The starting design was a 75-residue minibinder with an N-terminal loop and two helices lying against its target, an Rrf2 family transcriptional regulator from Bacteroidota. All structures and binding outcomes described here were computed; none was measured.

Target: MLSKAAEYAIRSMVYIWMMNQQGTRPGYRTIATEVGSPEHFTAKVLQTMTRYNLVKAGKGRGGGFYFENPEEELPVFEIIKAIDGEKFFSSCAFGFENCNCSNPCPMHDEFKLVRDNFSEMVFKITVQSMAAKIIDGTASLNQKLNATI

Starting design: GKKPPDYGSREFSLKEFKELWENFKLLIAGVKFLLKRGEIKKAKILLRKFFEILQSGKIISEEEFKEIIEEVINN

Modelled complex:
Amino acid sequence: MLSKAAEYAIRSMVYIWMMNQQGTRPGYRTIATEVGSPEHFTAKVLQTMTRYNLVKAGKGRGGGFYFENPEEELPVFEIIKAIDGEKFFSSCAFGFENCNCSNPCPMHDEFKLVRDNFSEMVFKITVQSMAAKIIDGTASLNQKLNATI
Amino acid sequence: GKKPPDYGSREFSLKEFKELWENFKLLIAGVKFLLKRGEIKKAKILLRKFFEILQSGKIISEEEFKEIIEEVINN
């Protein structure tokens, strides 16, 4: 399951990038309102994003959030790693402690094909590519995705 | 891979990304279930089906993928 923290982080980062394109550096309260998240939760998420250097916070009066290099695409996987850690992609998902190229399990070849293709697809999904879908009107920032809500 | 054209990388919504992510988690759970039962052939079939979905570029819903998993488990 994608964590709620990771989901709101992605929404927040997409919003920041879109606002930066319009010359605006939103503060965390504005971000929280626009993504539909509690202010304290938004502040915590964005503190993590700045700690991992995925976004910058301006200093002093009116400091808001911005991308230092907005043309550099940010894979959403990097946001997920910062929030939830990277262990999911760096270990054998079957729970075999020693399953890797040096000690393959019975399913190694089939799993490698799936893992490598999944990773390749996921690395192509960026803050910028999600923003593009919102801008062209085929998606929304606050779309509900789960029937269990 | 084969170089997404500068113009041709598929753009994903957050909804589509969540479905892709969820289906991968379901795949892993389904494969673990089959392996614990000694059903290695079915586990390979499930991995191949997911690989084919990835290669198609199609995002199927969580519900659709659960049906595929159930079919593989139950034959």

Helix 1 of the binder set F17, W21 and F24 against a hydrophobic target surface that included I80, F88 and F118, while its E16 and K18 formed salt bridges with the target's K133 and E7. Helix 2 followed the target from M107 to F118, and the loop lay near the target's I125 and K133.

## Step 1: L47Q

The first change, L47Q in helix 2, diminished predicted binding. Leucine had packed against the target's M107, E110, F111 and V114, whereas glutamine reached only M107 and F111. A polar amide probably suited this largely hydrophobic patch less well.

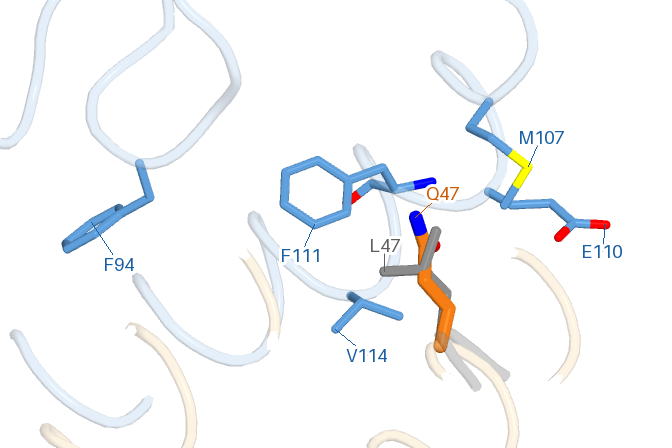
L47Q near the target's M107, E110, F111 and V114, with the old side chain gray, the new one orange and target residues blue. In every panel, a dashed line is a polar contact in that particular model; the text goes by what most predictions agree on, which may be fewer bonds.

## Step 2: L14K

Consider L14K in helix 1, which greatly worsened predicted binding. Leucine had rested on the target's I10, R11 and M130; with lysine, the complex could not be modelled reliably. A positive charge was presumably unwelcome between hydrophobic side chains and an arginine.

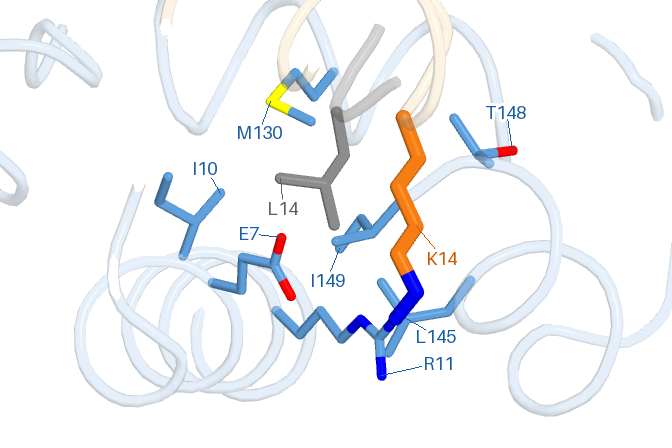
L14K with the target's E7, I10, R11 and M130.

## Step 3: F12Y/L35S

Relative to the starting design, F12Y/L35S seemed to favor complex formation in the prediction. In the loop, Y12 retained phenylalanine's contacts with the target's M121 and I125. In helix 1, S35 only grazed the target's M107, on which leucine had packed, and the binder's V31 now met that methionine. The binder's K44 also gained a hydrogen bond to the target's P106 backbone, and R48 a salt bridge to the target's E110. Neither change could be credited alone, and both entered the working design.

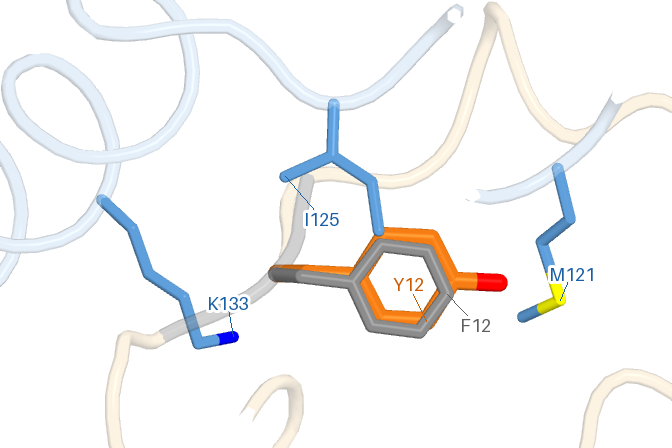
F12Y with the target's M121, I125 and K133.

## Step 4: L54Q

When L54Q was set against the working design, the predicted advantage went to the variant. This helix 2 leucine had touched the target's N117 and F118. Glutamine packed on V114 and N117 and hydrogen-bonded to the V114 backbone, suggesting that the site rewarded a side chain able to make a polar contact. The binder's Y7 also gained contacts with the target's E120 and I125. L54Q was carried forward.

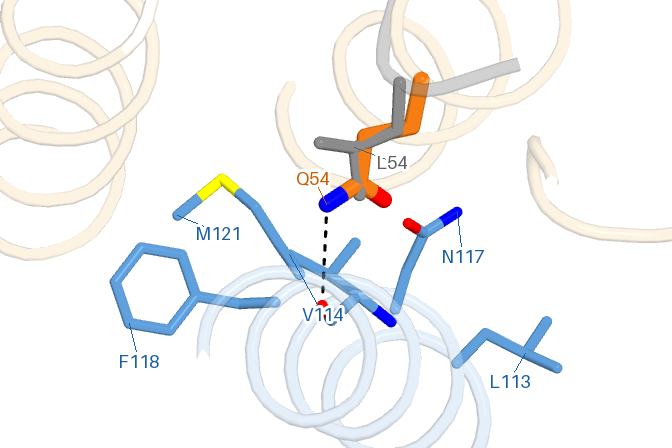
L54Q with the target's V114, N117 and F118.

## Step 5: Y7L/Y12L

The loop changes Y7L/Y12L together reduced predicted binding. Y7 had lain across the target's E120, M121, K124 and I125, but L7 found no lasting partner. L12 still touched the target's I125, as tyrosine had. The contacts pointed toward position 7, although the pair could not establish this.

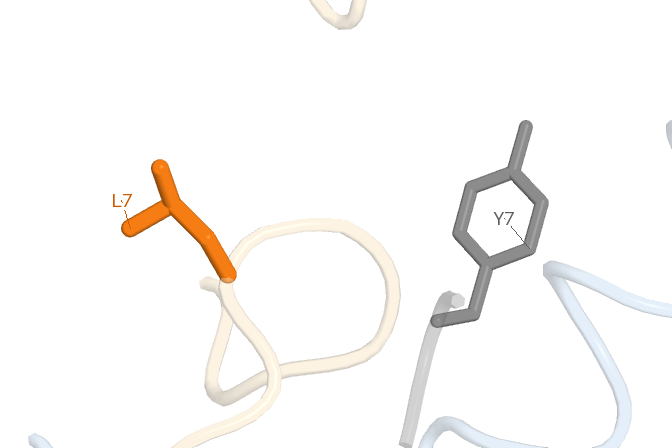
Y7L, with the old binder laid onto the new pose and no target residue near enough to draw.

## Step 6: F17K

F17K, in helix 1, sharply worsened computed binding. Phenylalanine had nestled among the target's I10, V76, M121, I125 and M130, and the lysine variant had no dependable bound arrangement. Burying a charge in such nonpolar surroundings was the likely cost.

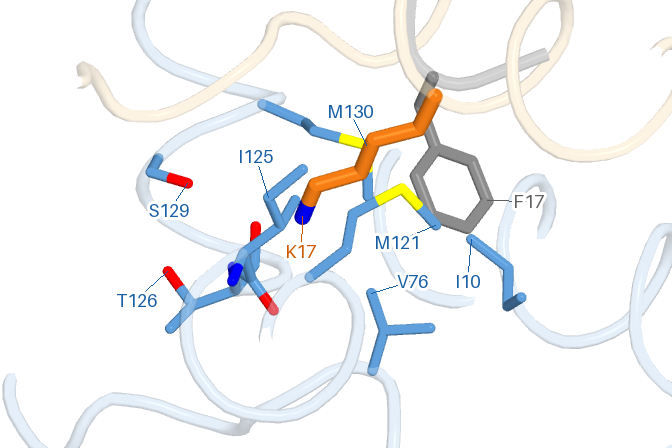
F17K laid onto the earlier design's pose, with the target's I10, V76, M121, I125 and M130.

## Step 7: R48M

Compared with the working design, R48M appeared to disfavor the modelled complex. Methionine still touched the target's E110 from helix 2, but could not reproduce arginine's salt bridge. Charge pairing evidently offered more here than contact alone.

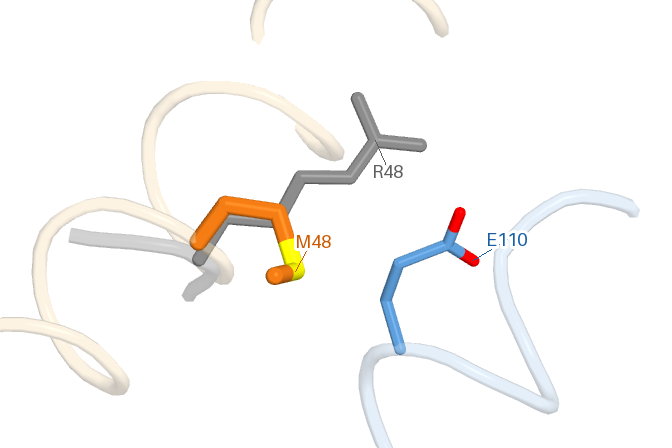
R48M with the target's E110.

## Step 8: A43Y

Between A43Y and the working design, the prediction strongly favored the working design. Both side chains touched the target's M107 from helix 2, so the ring added no partner, while the binder's Y7, E11 and F17 each lost a contact. Tyrosine may have been too bulky for this close approach.

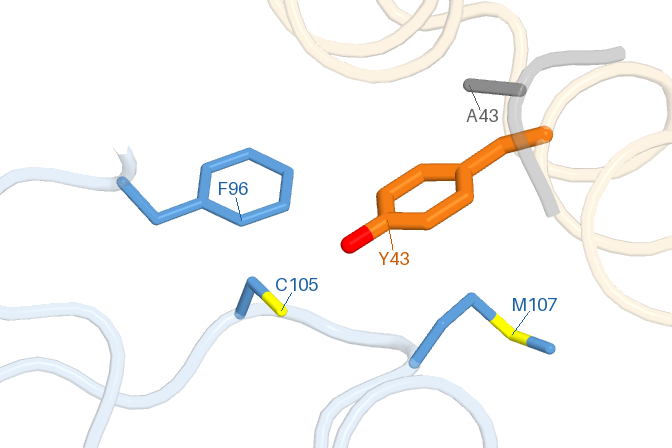
A43Y with the target's F96, C105 and M107.

## Step 9: E11Y/Y12L

Next came E11Y/Y12L in the loop, and predicted binding fell. Y11 kept glutamate's contacts with the target's S129 and K133 and added a hydrogen bond from its own backbone to K133; L12 stayed on the target's I125. Elsewhere, the binder's Y7 left the target's I125 and F17 left M121. The local contacts did not explain the decline, and neither change could be singled out.

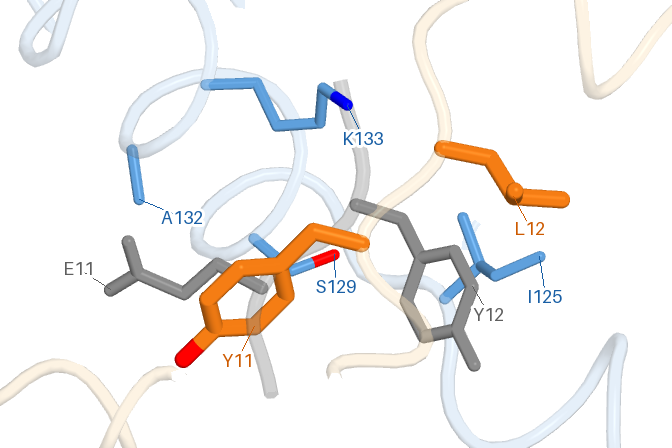
E11Y/Y12L with the target's I125, S129, A132 and K133.

## Step 10: Y7L

Consider Y7L alone, which also worsened predicted binding. Leucine again lost tyrosine's hold on the target's E120, M121, K124 and I125. This change was therefore harmful without Y12L, probably because the shorter side chain could not span the same surface.

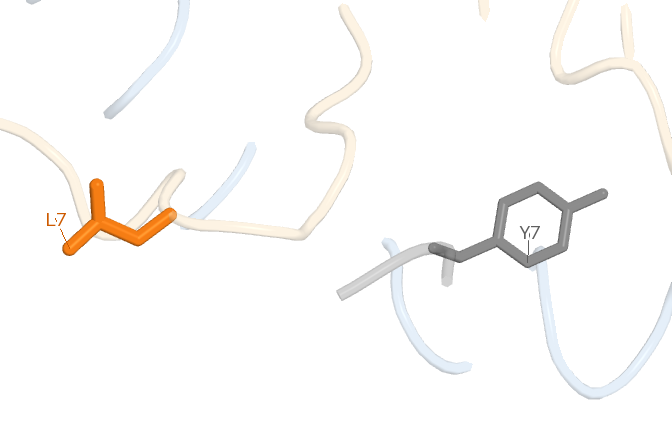
Y7L, shown by laying the old binder onto the new pose, with no target residue within drawing distance.

## Step 11: K44Q

Relative to the working design, K44Q left predicted complex formation essentially unaffected. Lysine had packed from helix 2 on the target's P106, M107 and E110. Glutamine kept the latter two contacts and hydrogen-bonded to E110 and the P106 backbone, so a neutral polar residue seemed adequate. The working design retained K44.

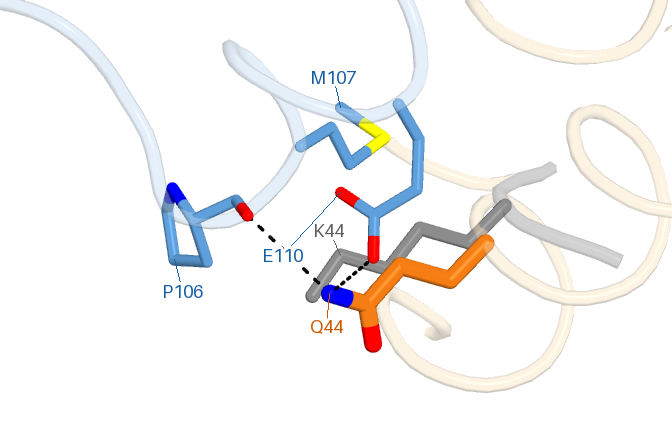
K44Q with the target's P106, M107 and E110.

## Step 12: Y12L/Q54M

For Y12L/Q54M against the working design, the computed advantage lay with the working design by a wide margin. L12 maintained contact with the target's I125. M54 added the target's F118 and M121 to glutamine's packing partners but lost the hydrogen bond to the V114 backbone, and the binder's Y7 left the target's E120 and I125. This fitted the polar preference inferred in step 4, though Y12L could have contributed.

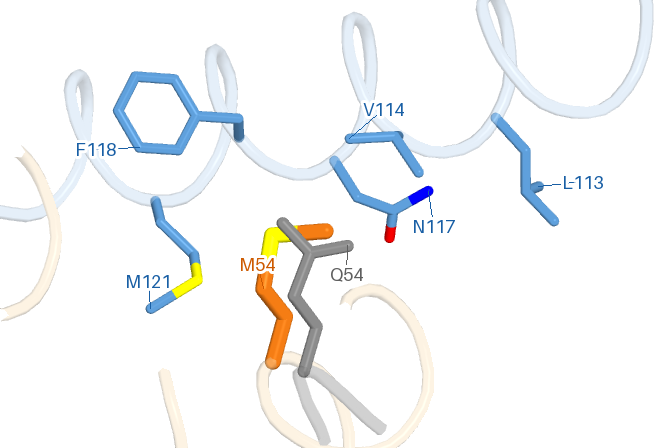
Q54M with the target's V114, N117, F118 and M121.

## Step 13: L14F

The change L14F enhanced predicted binding. Leucine had by now been touching the target's R11, M130, I134 and L145. Phenylalanine kept R11 and M130 and exchanged the others for L2, E7 and I10, while the binder's P4 and P5 met the target's E120 and N117, respectively. A broad, uncharged ring apparently filled the site where lysine had fared poorly. L14F joined the working design.

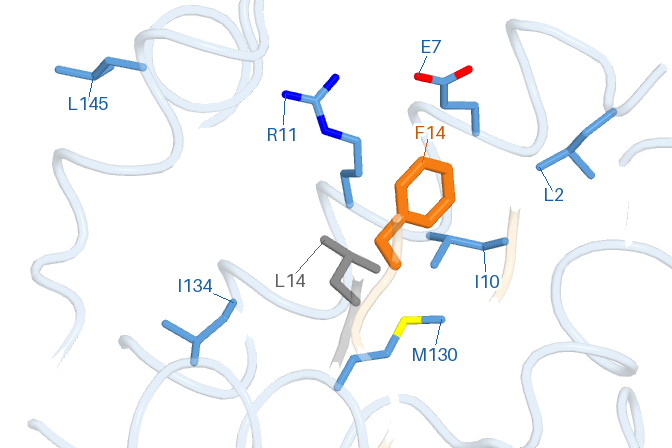
L14F with the target's L2, E7, I10, R11 and M130.

## Step 14: K36R/L47R

Now take K36R/L47R, which severely worsened predicted binding. In helix 1, K36 had lacked a stable partner, whereas R36 touched the target's F96 and formed a salt bridge with E97. R47 paired with the target's E110 and touched L113 and V114, but gave up leucine's contacts with M107 and F111. The binder shifted, and its P4, P5 and Y7 lost contacts. As in step 1, lost hydrophobic packing at position 47 was a plausible cause, but the changes were not separated.

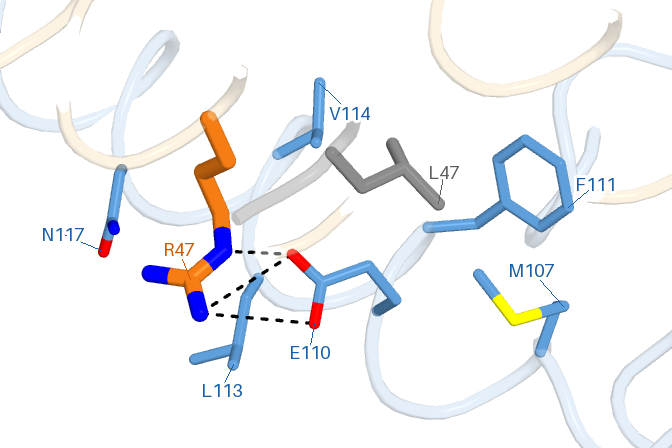
L47R with the target's M107, E110, F111, L113 and V114.

## Step 15: W21F

Measured against the working design only in prediction, W21F seemed to disfavor complex formation. Phenylalanine preserved this helix 1 position's contacts with the target's L2, I80, F88 and F118 but fell short of F89 and V122. The pocket probably needed tryptophan's larger ring system.

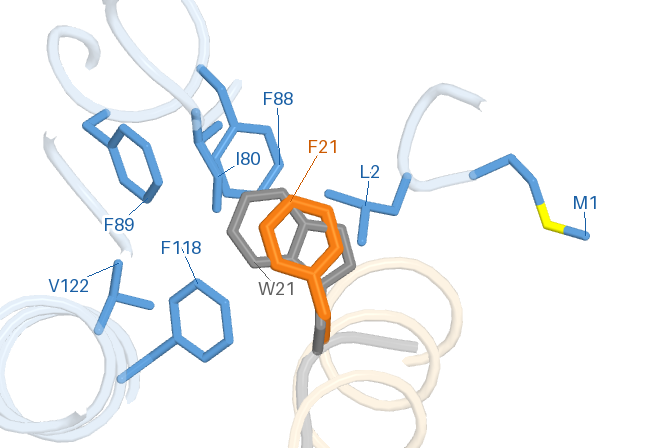
W21F with the target's L2, I80, F88, F89, F118 and V122.

## Step 16: E16D

Between E16D and the working design, the latter held a large predicted advantage. Glutamate had formed a salt bridge from helix 1 to the target's K133; aspartate, one methylene shorter, made no persistent contact. The binder's P4 and Y7 also lost contacts. Reach apparently mattered as well as charge.

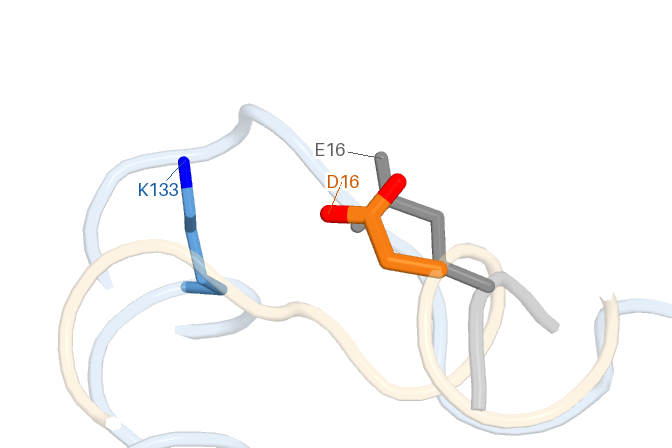
E16D with the target's K133.

## Step 17: F51Y

With F51Y in helix 2, predicted binding was about the same. Either ring packed on the target's L113, and the added hydroxyl found no hydrogen-bonding partner on the target. F51 was retained.

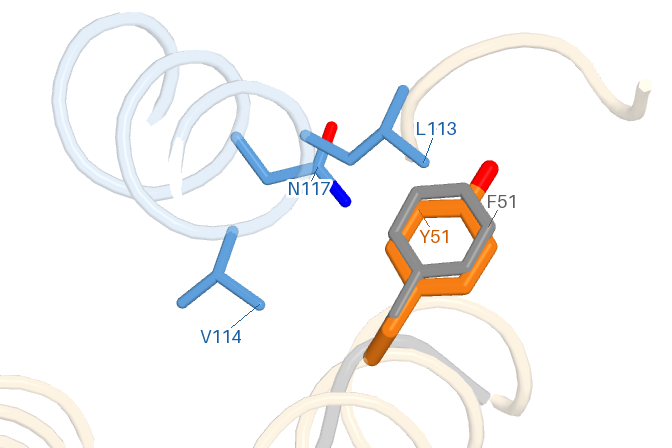
F51Y with the target's L113, V114 and N117.

## Step 18: K18R

Consider K18R in helix 1, which made computed binding much worse. Arginine preserved lysine's salt bridge with the target's E7, so the local contact did not explain the result. Farther away, the binder's P4 and Y7 left the target's E120, and Y7 also left I125.

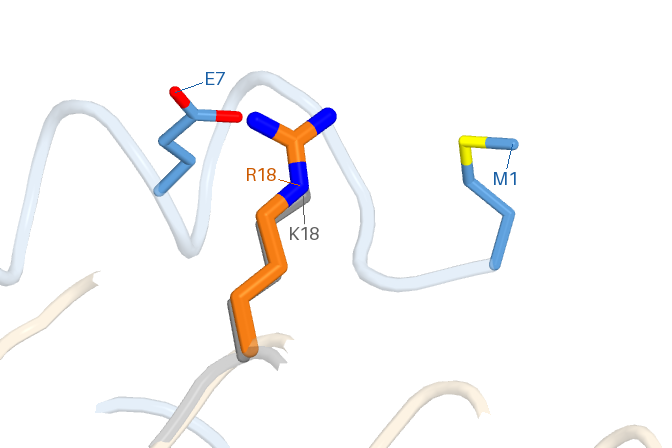
K18R with the target's M1 and E7.

## What the predictions favor

The best design carried F12Y/L14F/L35S/L54Q. It was predicted to bind far better than the starting design, with a confidently modelled interface.

Final design: GKKPPDYGSREYSFKEFKELWENFKLLIAGVKFLSKRGEIKKAKILLRKFFEIQQSGKIISEEEFKEIIEEVINN

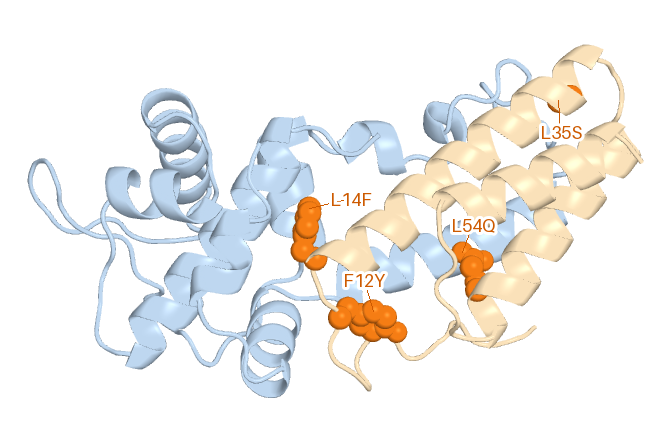
The final complex, with the target pale blue, the binder pale orange and side chains that differ from the start as orange spheres.

The predictions favored a binder with large aromatic residues along helix 1: F14 against the target's I10, R11 and M130, F17 among V76, I125 and M130, and W21 reaching F89 and V122. On helix 2, they favored small A43 and hydrophobic L47 at the target's M107, and Q54 hydrogen-bonding to the target's V114 backbone. In the loop, Y7 was preferred over leucine beside the target's E120 and I125. Around this core, the binder's E16, K18 and R48 paired with the target's K133, E7 and E110, respectively, while binder positions 44 and 51 tolerated glutamine and tyrosine.

The predictions argued against lysine at binder positions 14 and 17, a smaller ring at 21, bulk at 43, polar residues at 47 and loss of the charge at 48. Even charge-preserving changes at 16 and 18 were expected to weaken binding greatly.